The target is the bacterial single-stranded-DNA-specific exonuclease RecJ.

Target sequence: MTRVLTDRDTGDETLALYAPLDVLAWRYEQLEQAGYPVLVALELAENPGVDLHRACEMLGNGASVEDAVRILV

Starting nanobody, numbered sequentially along the chain: QVQLVESGGRLVQTGGSLRLSCAASGDTSRISNMGWFRQAPGKEREFVAAIFLSSGSTYYADSVAGRFTISRDNAKNTVALQMNSLKPEDTAIYYCAALALSESGRLQEYWGQGTQVTVSS

Predicted complex (target, then binder):
Amino acid sequence: MTRVLTDRDTGDETLALYAPLDVLAWRYEQLEQAGYPVLVALELAENPGVDLHRACEMLGNGASVEDAVRILV
Amino acid sequence: QVQLVESGGRLVQTGGSLRLSCAASGDTSRISNMGWFRQAPGKEREFVAAIFLSSGSTYYADSVAGRFTISRDNAKNTVALQMNSLKPEDTAIYYCAALALSESGRLQEYWGQGTQVTVSS
């Protein structure tokens, strides 16, 4: 997963600002592997209020994606 | 409810370029992010690209990074996928998807009907 920030004024991409070991990329990978659909995993990964361990544990314990998101957000 | 309509899929030659568009209509105020997925015959649907509408942050599958660009058009509820350096393995039905999320955490995913992209060798 590669993240790109785009400068709104010029449209320039800043791809070099994000390495493969970026914390956001790692959060996304863990959420996707735990069973969250891609767009949901991205939403949760970008939210600093979401505890990654708790989010992954909830699905591991059998919570539905909808219920997990309702609790985590 | 939200409706998503893709357009722009067609036949192109290897090495060519193509731009897909996805228009969202209906109750679009709660859409947080939108993305593109694709499904080739006999394969599972796979993620291609996503964009957060507020921040503009973009995400790409490794297989398309550097070749495809997702962007939000000047229309508020339209996203585009610019596809360059196309390969036969990019041949698929491309689907637009959107995630709506309320402040209470209510989750809604919406999907378009798909648009066919065929890349000839």

Every structure and outcome here is a computed prediction about the interface, and none is a laboratory measurement.

## Round 1: positions 52 and 57

Mutating the binder's phenylalanine 52 to leucine and serine 57 to threonine, both in CDR2, is predicted to be damaging. Leu52 keeps the ring's contacts with target Leu42 and Glu46 but loses Glu43. Thr57 retains the hydrogen bond to target Arg3 and adds packing against Arg3 and Glu46. Either mutation could be responsible, and the starting design remains the template.

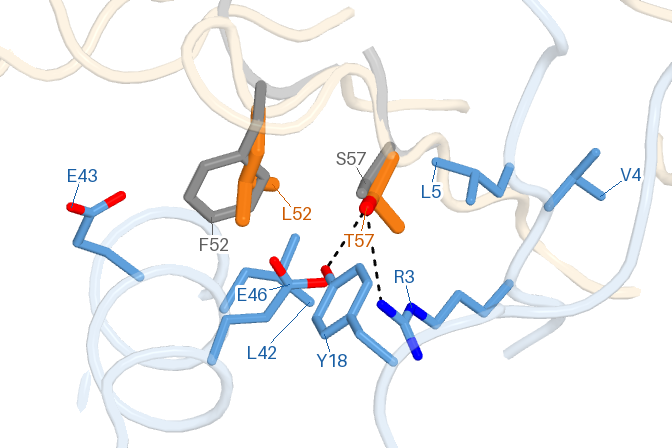
Phenylalanine 52 to leucine and serine 57 to threonine near target Arg3, Leu42, Glu43 and Glu46, with old side chains gray, new ones orange and target residues blue. Throughout, dashed lines are the polar contacts of just the one model drawn; only those that persist from model to model count as bonds in the text.

## Round 2: positions 35 and 107

With glycine 35 to aspartate in CDR1 and leucine 107 to arginine in CDR3, the model rates binding far less likely. The variant cannot be placed reliably. In the template, Gly35 grazes target Leu39 and Leu107 rests on target Val40 and Val69, so both mutations put a charge beside hydrophobic surface, a plausible cause.

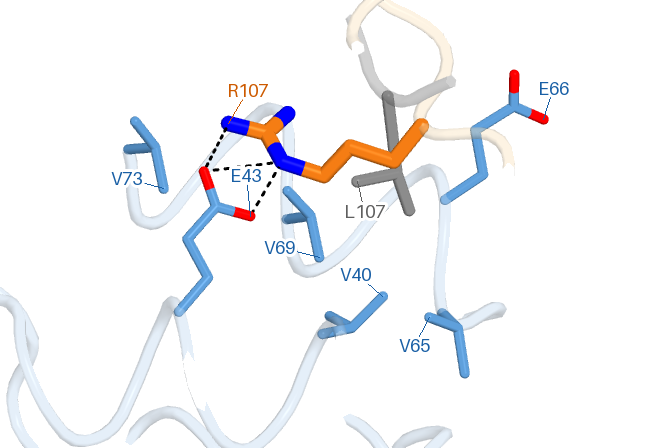
Leucine 107 to arginine, with target Val40, Glu43, Glu66 and Val69.

## Round 3: position 101

Leucine 101 to isoleucine, in CDR3, is predicted to be tolerated, with no real change. Both isomers lie against target Glu43, so the position of the branch seems unimportant here. The template keeps leucine.

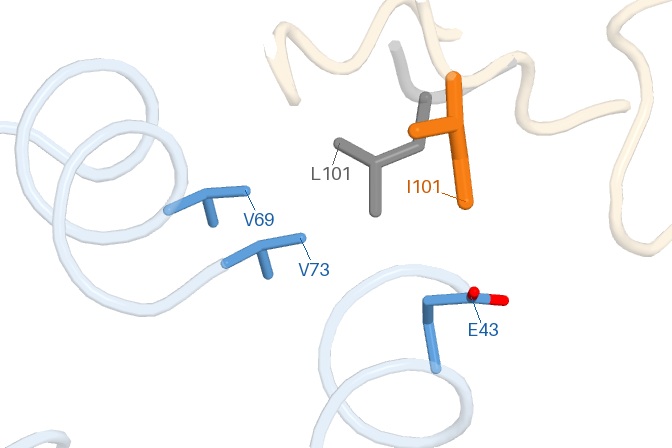
Leucine 101 to isoleucine, with target Glu43, Val69 and Val73.

## Round 4: positions 52 and 57

Phenylalanine 52 to leucine with serine 57 to asparagine is predicted to bind more tightly, and becomes the template. Asn57 trades the hydrogen bond to target Arg3 for one to Glu46, and contacts Leu5. Binder Ser55 also bonds to Glu46, while Leu52, Ser32, Leu99 and Leu101 lose contacts with target Glu43.

Only position 57 differs from round 1, so asparagine outperforms threonine there, perhaps because its longer amide reaches the Glu46 carboxylate. Leu52's own contribution is unresolved.

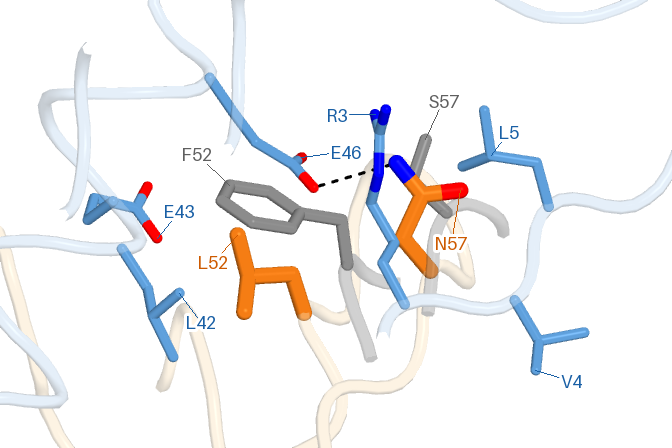
Serine 57 to asparagine and phenylalanine 52 to leucine, with target Arg3, Leu5, Leu42, Glu43 and Glu46.

## Round 5: positions 59 and 101

Tyrosine 59 to valine in CDR2, together with leucine 101 to tryptophan, is predicted to be severely damaging. Tyr59 spans target Met1, Arg3, Leu42 and Glu46 and hydrogen-bonds to Glu46. Valine picks up Leu5 but loses Met1 and Glu46.

Trp101 bonds to target Glu43 and covers Val69 and Val73. However, the binder shifts, and its Thr58 pairs with the backbone of target Thr6 instead of Val4. Losing the tyrosine may unseat CDR2, though the bulky tryptophan could also force the move.

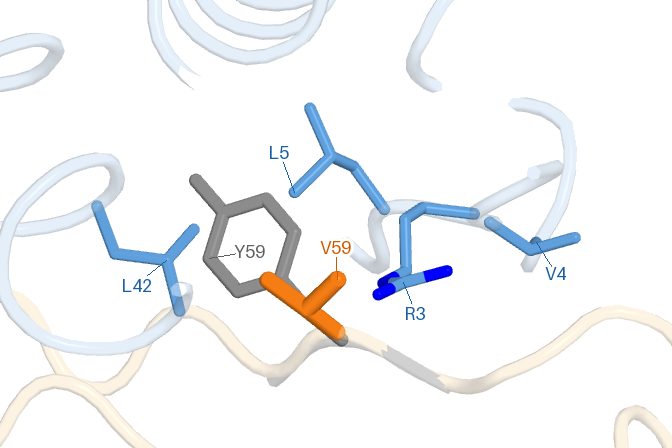
Tyrosine 59 to valine near target Arg3, Val4, Leu5 and Leu42, with the old binder overlaid on the new pose.

## Round 6: position 32

Serine 32 to valine, in CDR1, is predicted to be advantageous and joins the template. The serine by now only brushes target Glu43, whereas valine sits against it, probably using the nonpolar stem of the glutamate. The backbone of binder Gly56 also gains a hydrogen bond to target Thr6.

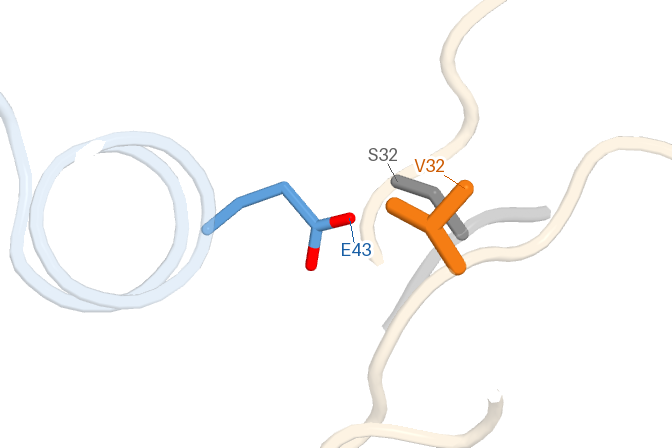
Serine 32 to valine beside target Glu43.

## Round 7: positions 50 and 58

Alanine 50 to serine plus threonine 58 to glycine, both in CDR2, makes binding much less likely by the model. No dependable pose emerges. In the template, Ala50 lies at the edge of target Leu39 and Leu42, and Thr58 pairs backbone to backbone with target Val4. A hydroxyl may suit the leucines poorly, and glycine may loosen the paired strand.

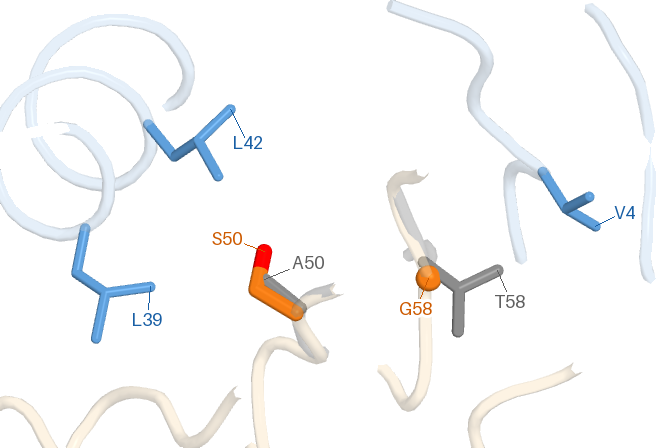
Threonine 58 to glycine and alanine 50 to serine, superimposed on the template's pose, with target Val4, Leu39 and Leu42.

## Round 8: positions 55 and 59

The CDR2 pair serine 55 to glycine and tyrosine 59 to aspartate is predicted to bind far more weakly. The model cannot settle on a complex. Both original side chains hydrogen-bond to target Glu46. The mutations remove those donors and the aromatic ring, and the aspartate would probably repel the glutamate.

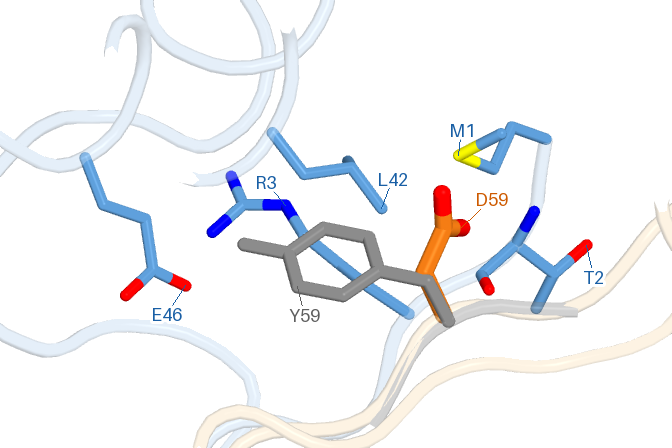
Tyrosine 59 to aspartate, overlaid on the template's pose, with target Met1, Arg3, Leu42 and Glu46.

## Round 9: positions 58 and 105

Changing threonine 58 to aspartate and CDR3 glycine 105 to leucine is predicted to be damaging. Asp58 preserves the backbone bond to target Val4, and Leu105 adds packing against target Arg70 and Val73. Meanwhile, binder Leu101 loses Val73 and Gly56 loses its bond to target Thr6. The new leucine may merely displace an existing contact, and aspartate is a poorer strand former than threonine.

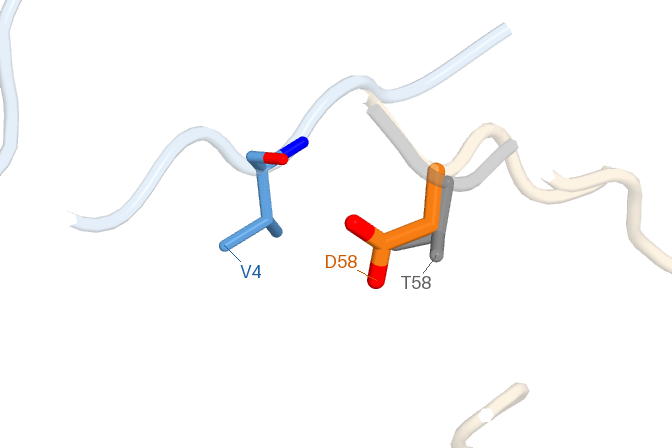
Threonine 58 to aspartate beside target Val4.

## Round 10: positions 55 and 58

Predicted binding weakens with serine 55 to threonine and threonine 58 to glycine. Thr55 fails to keep the hydrogen bond to target Glu46, and binder Arg106 comes near the like-charged target Arg70. Gly58 still pairs with target Val4, which suggests that this glycine alone does not account for the lost pose in round 7.

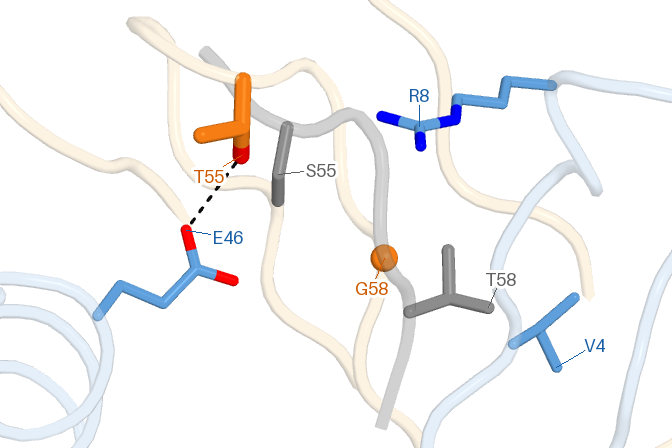
Threonine 58 to glycine and serine 55 to threonine, with target Val4, Arg8 and Glu46.

## Round 11: positions 50 and 107

Alanine 50 to leucine combined with leucine 107 to valine is far less likely to bind, by the model. There is no trustworthy pose to inspect. Leucine may crowd the space beside target Leu39 and Leu42, while the shorter valine may fall short of target Val40 and Val69.

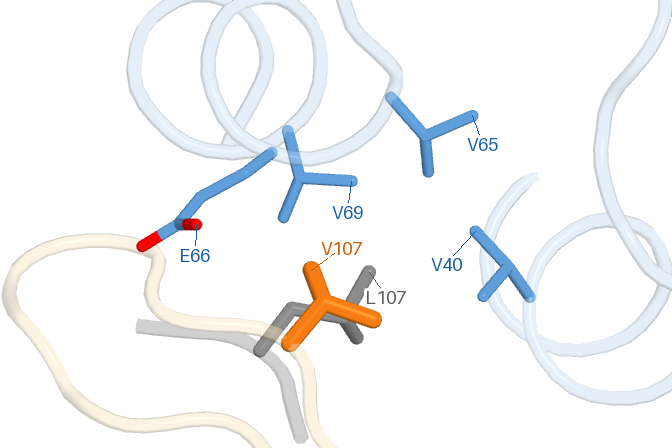
Leucine 107 to valine, with target Val40, Val65, Glu66 and Val69.

## Round 12: positions 35 and 54

Glycine 35 to glutamine and CDR2 serine 54 to isoleucine are together predicted to be highly damaging. The binder's placement becomes uncertain. Gly35 and Ser54 make only marginal contact with target Leu39 and Arg8, respectively, so lost contacts explain little. As in round 2, position 35 may lack room for a polar side chain, but neither round tests it alone.

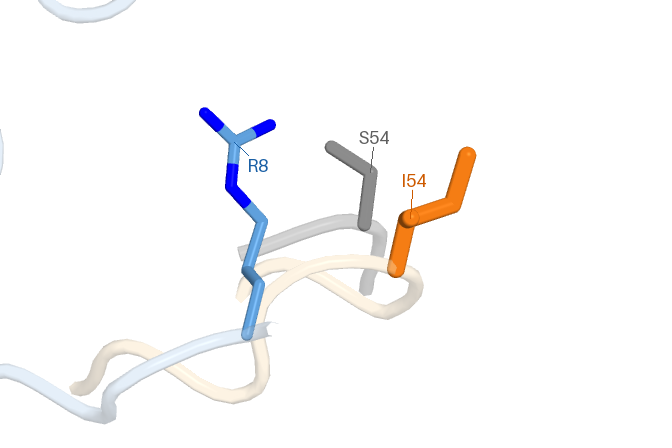
Serine 54 to isoleucine, superimposed on the template's pose, near target Arg8.

## Round 13: position 50

On its own, alanine 50 to valine is predicted to bind more weakly. Valine makes fuller contact with target Leu39, yet binder Asn57 loses target Leu5. The extra bulk may nudge CDR2 out of place. With serine and leucine also appearing in poorer variants, the site seems to prefer a small, nonpolar residue.

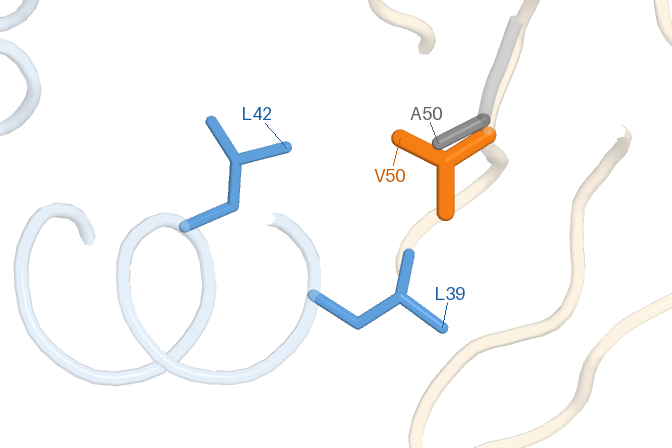
Alanine 50 to valine, with target Leu39 and Leu42.

## Round 14: position 52

Leucine 52 to asparagine is predicted to be tolerated, leaving the design about level. Asparagine gives up target Leu42, stays against Glu46 and hydrogen-bonds to Glu43. The pose shifts: binder Asn33 loses its own bond to Glu43, and Thr58 gains a backbone bond to target Asp7. Gains and losses appear to cancel, and the template retains leucine.

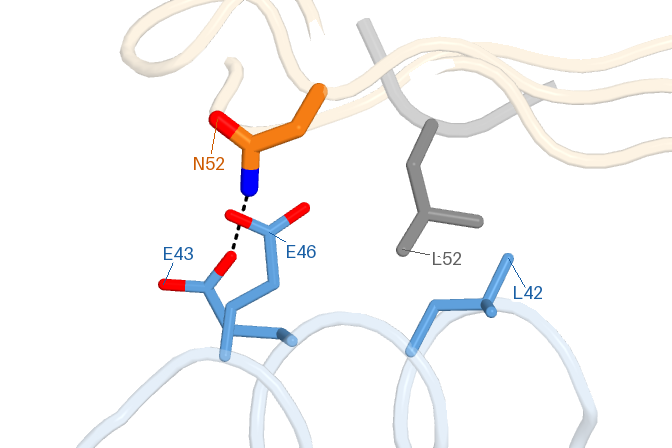
Leucine 52 to asparagine, with target Leu42, Glu43 and Glu46.

## Round 15: position 109

By the model, glutamate 109 to leucine in CDR3 makes binding less likely. Glutamate skims target Pro37, Leu39 and Val40, while leucine skims only Leu39. The hydrophobic side chain gains no real packing, and these faint contacts do not otherwise explain the decline.

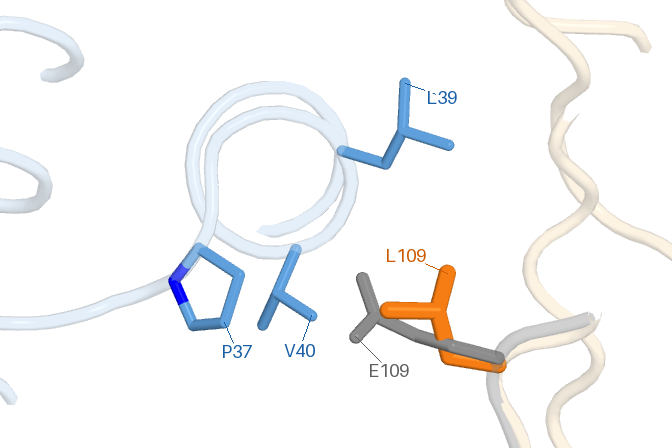
Glutamate 109 to leucine, with target Pro37, Leu39 and Val40.

## Round 16: positions 54 and 107

Serine 54 to asparagine with leucine 107 to isoleucine is predicted to be advantageous, and both enter the template. Position 54 exchanges a light touch on target Arg8 for one on Glu43. Ile107 keeps target Val69 and swaps Val40 for Glu66, while the binder's Gly56 and Leu101 lose target Thr6 and Val73, respectively. Isoleucine may fit this helix better, but the contacts show no obvious gain and neither mutation is isolated.

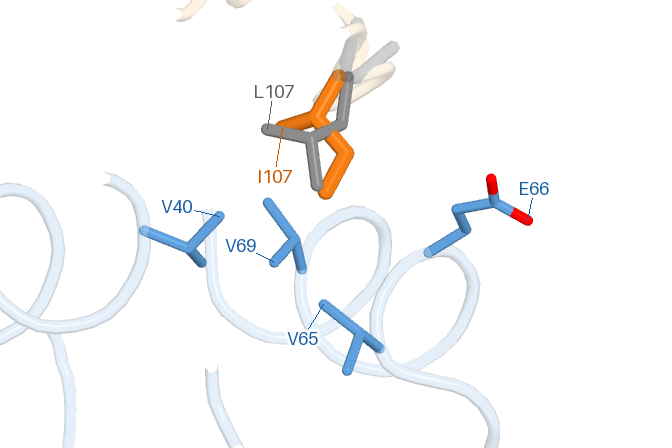
Leucine 107 to isoleucine, with target Val40, Val65, Glu66 and Val69.

## Round 17: positions 59 and 97

Tyrosine 59 to phenylalanine, alongside alanine 97 to isoleucine in CDR3, is predicted to bind much more weakly. Phe59 still covers target Met1, Arg3 and Leu42 but, lacking the hydroxyl, loses Glu46. Ile97 presses against target Leu39 as binder Phe37 loses that contact, and binder Arg106 approaches target Arg70. Both the missing hydrogen bond and crowding at Leu39 could contribute.

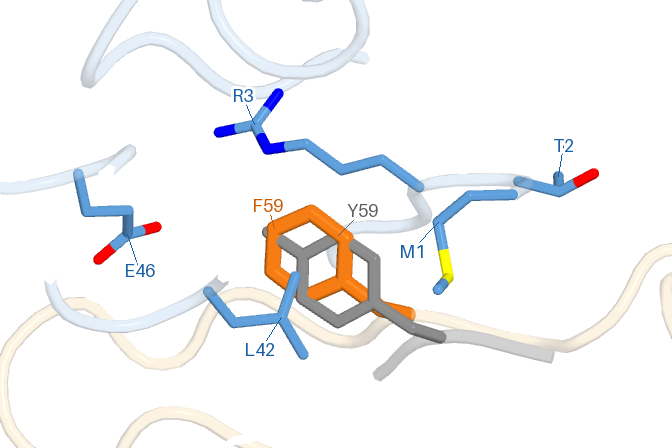
Tyrosine 59 to phenylalanine, with target Met1, Arg3, Leu42 and Glu46.

## What the predictions favor

The best design is the template from round 16, carrying Val32, Leu52, Asn54, Asn57 and Ile107. It has a confidently modelled interface and is predicted to bind far more tightly than the start.

Final sequence: QVQLVESGGRLVQTGGSLRLSCAASGDTSRIVNMGWFRQAPGKEREFVAAILLNSGNTYYADSVAGRFTISRDNAKNTVALQMNSLKPEDTAIYYCAALALSESGRIQEYWGQGTQVTVSS

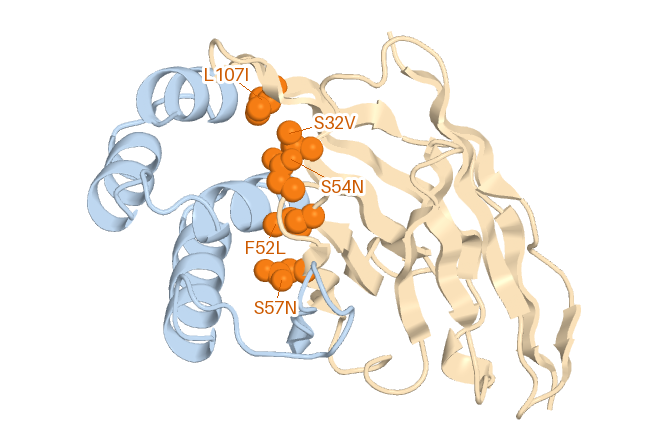
The final complex, with the target pale blue, the binder pale orange and side chains that differ from the start as orange spheres.

The predictions favor neutral hydrogen-bond donors around target Glu46, supplied by binder Ser55, Asn57 and Tyr59. Every variant lacking Tyr59 fares much worse, though each carries a second mutation. Binder Thr58 and Tyr60 pair with the backbone of target Val4 and Thr2, and Asp62 bonds to that of Met1. Target Glu43 takes a hydrogen bond from binder Asn33 and packing from Val32.

The target's hydrophobic patch, Val38, Leu39, Val40 and Leu42, is met by nonpolar side chains from binder Phe37, Phe47, Leu52 and Leu99, although position 52 also accepts asparagine. Target Val69 appears to suit leucine or isoleucine at binder position 107.

The results argue against charge beside these nonpolar surfaces, against removing donors to Glu46, and against enlarging the binder's small Gly35, Ala50 and Ala97 near target Leu39. Only position 50 among those three is tested alone, and there the added contact comes with weaker predicted binding.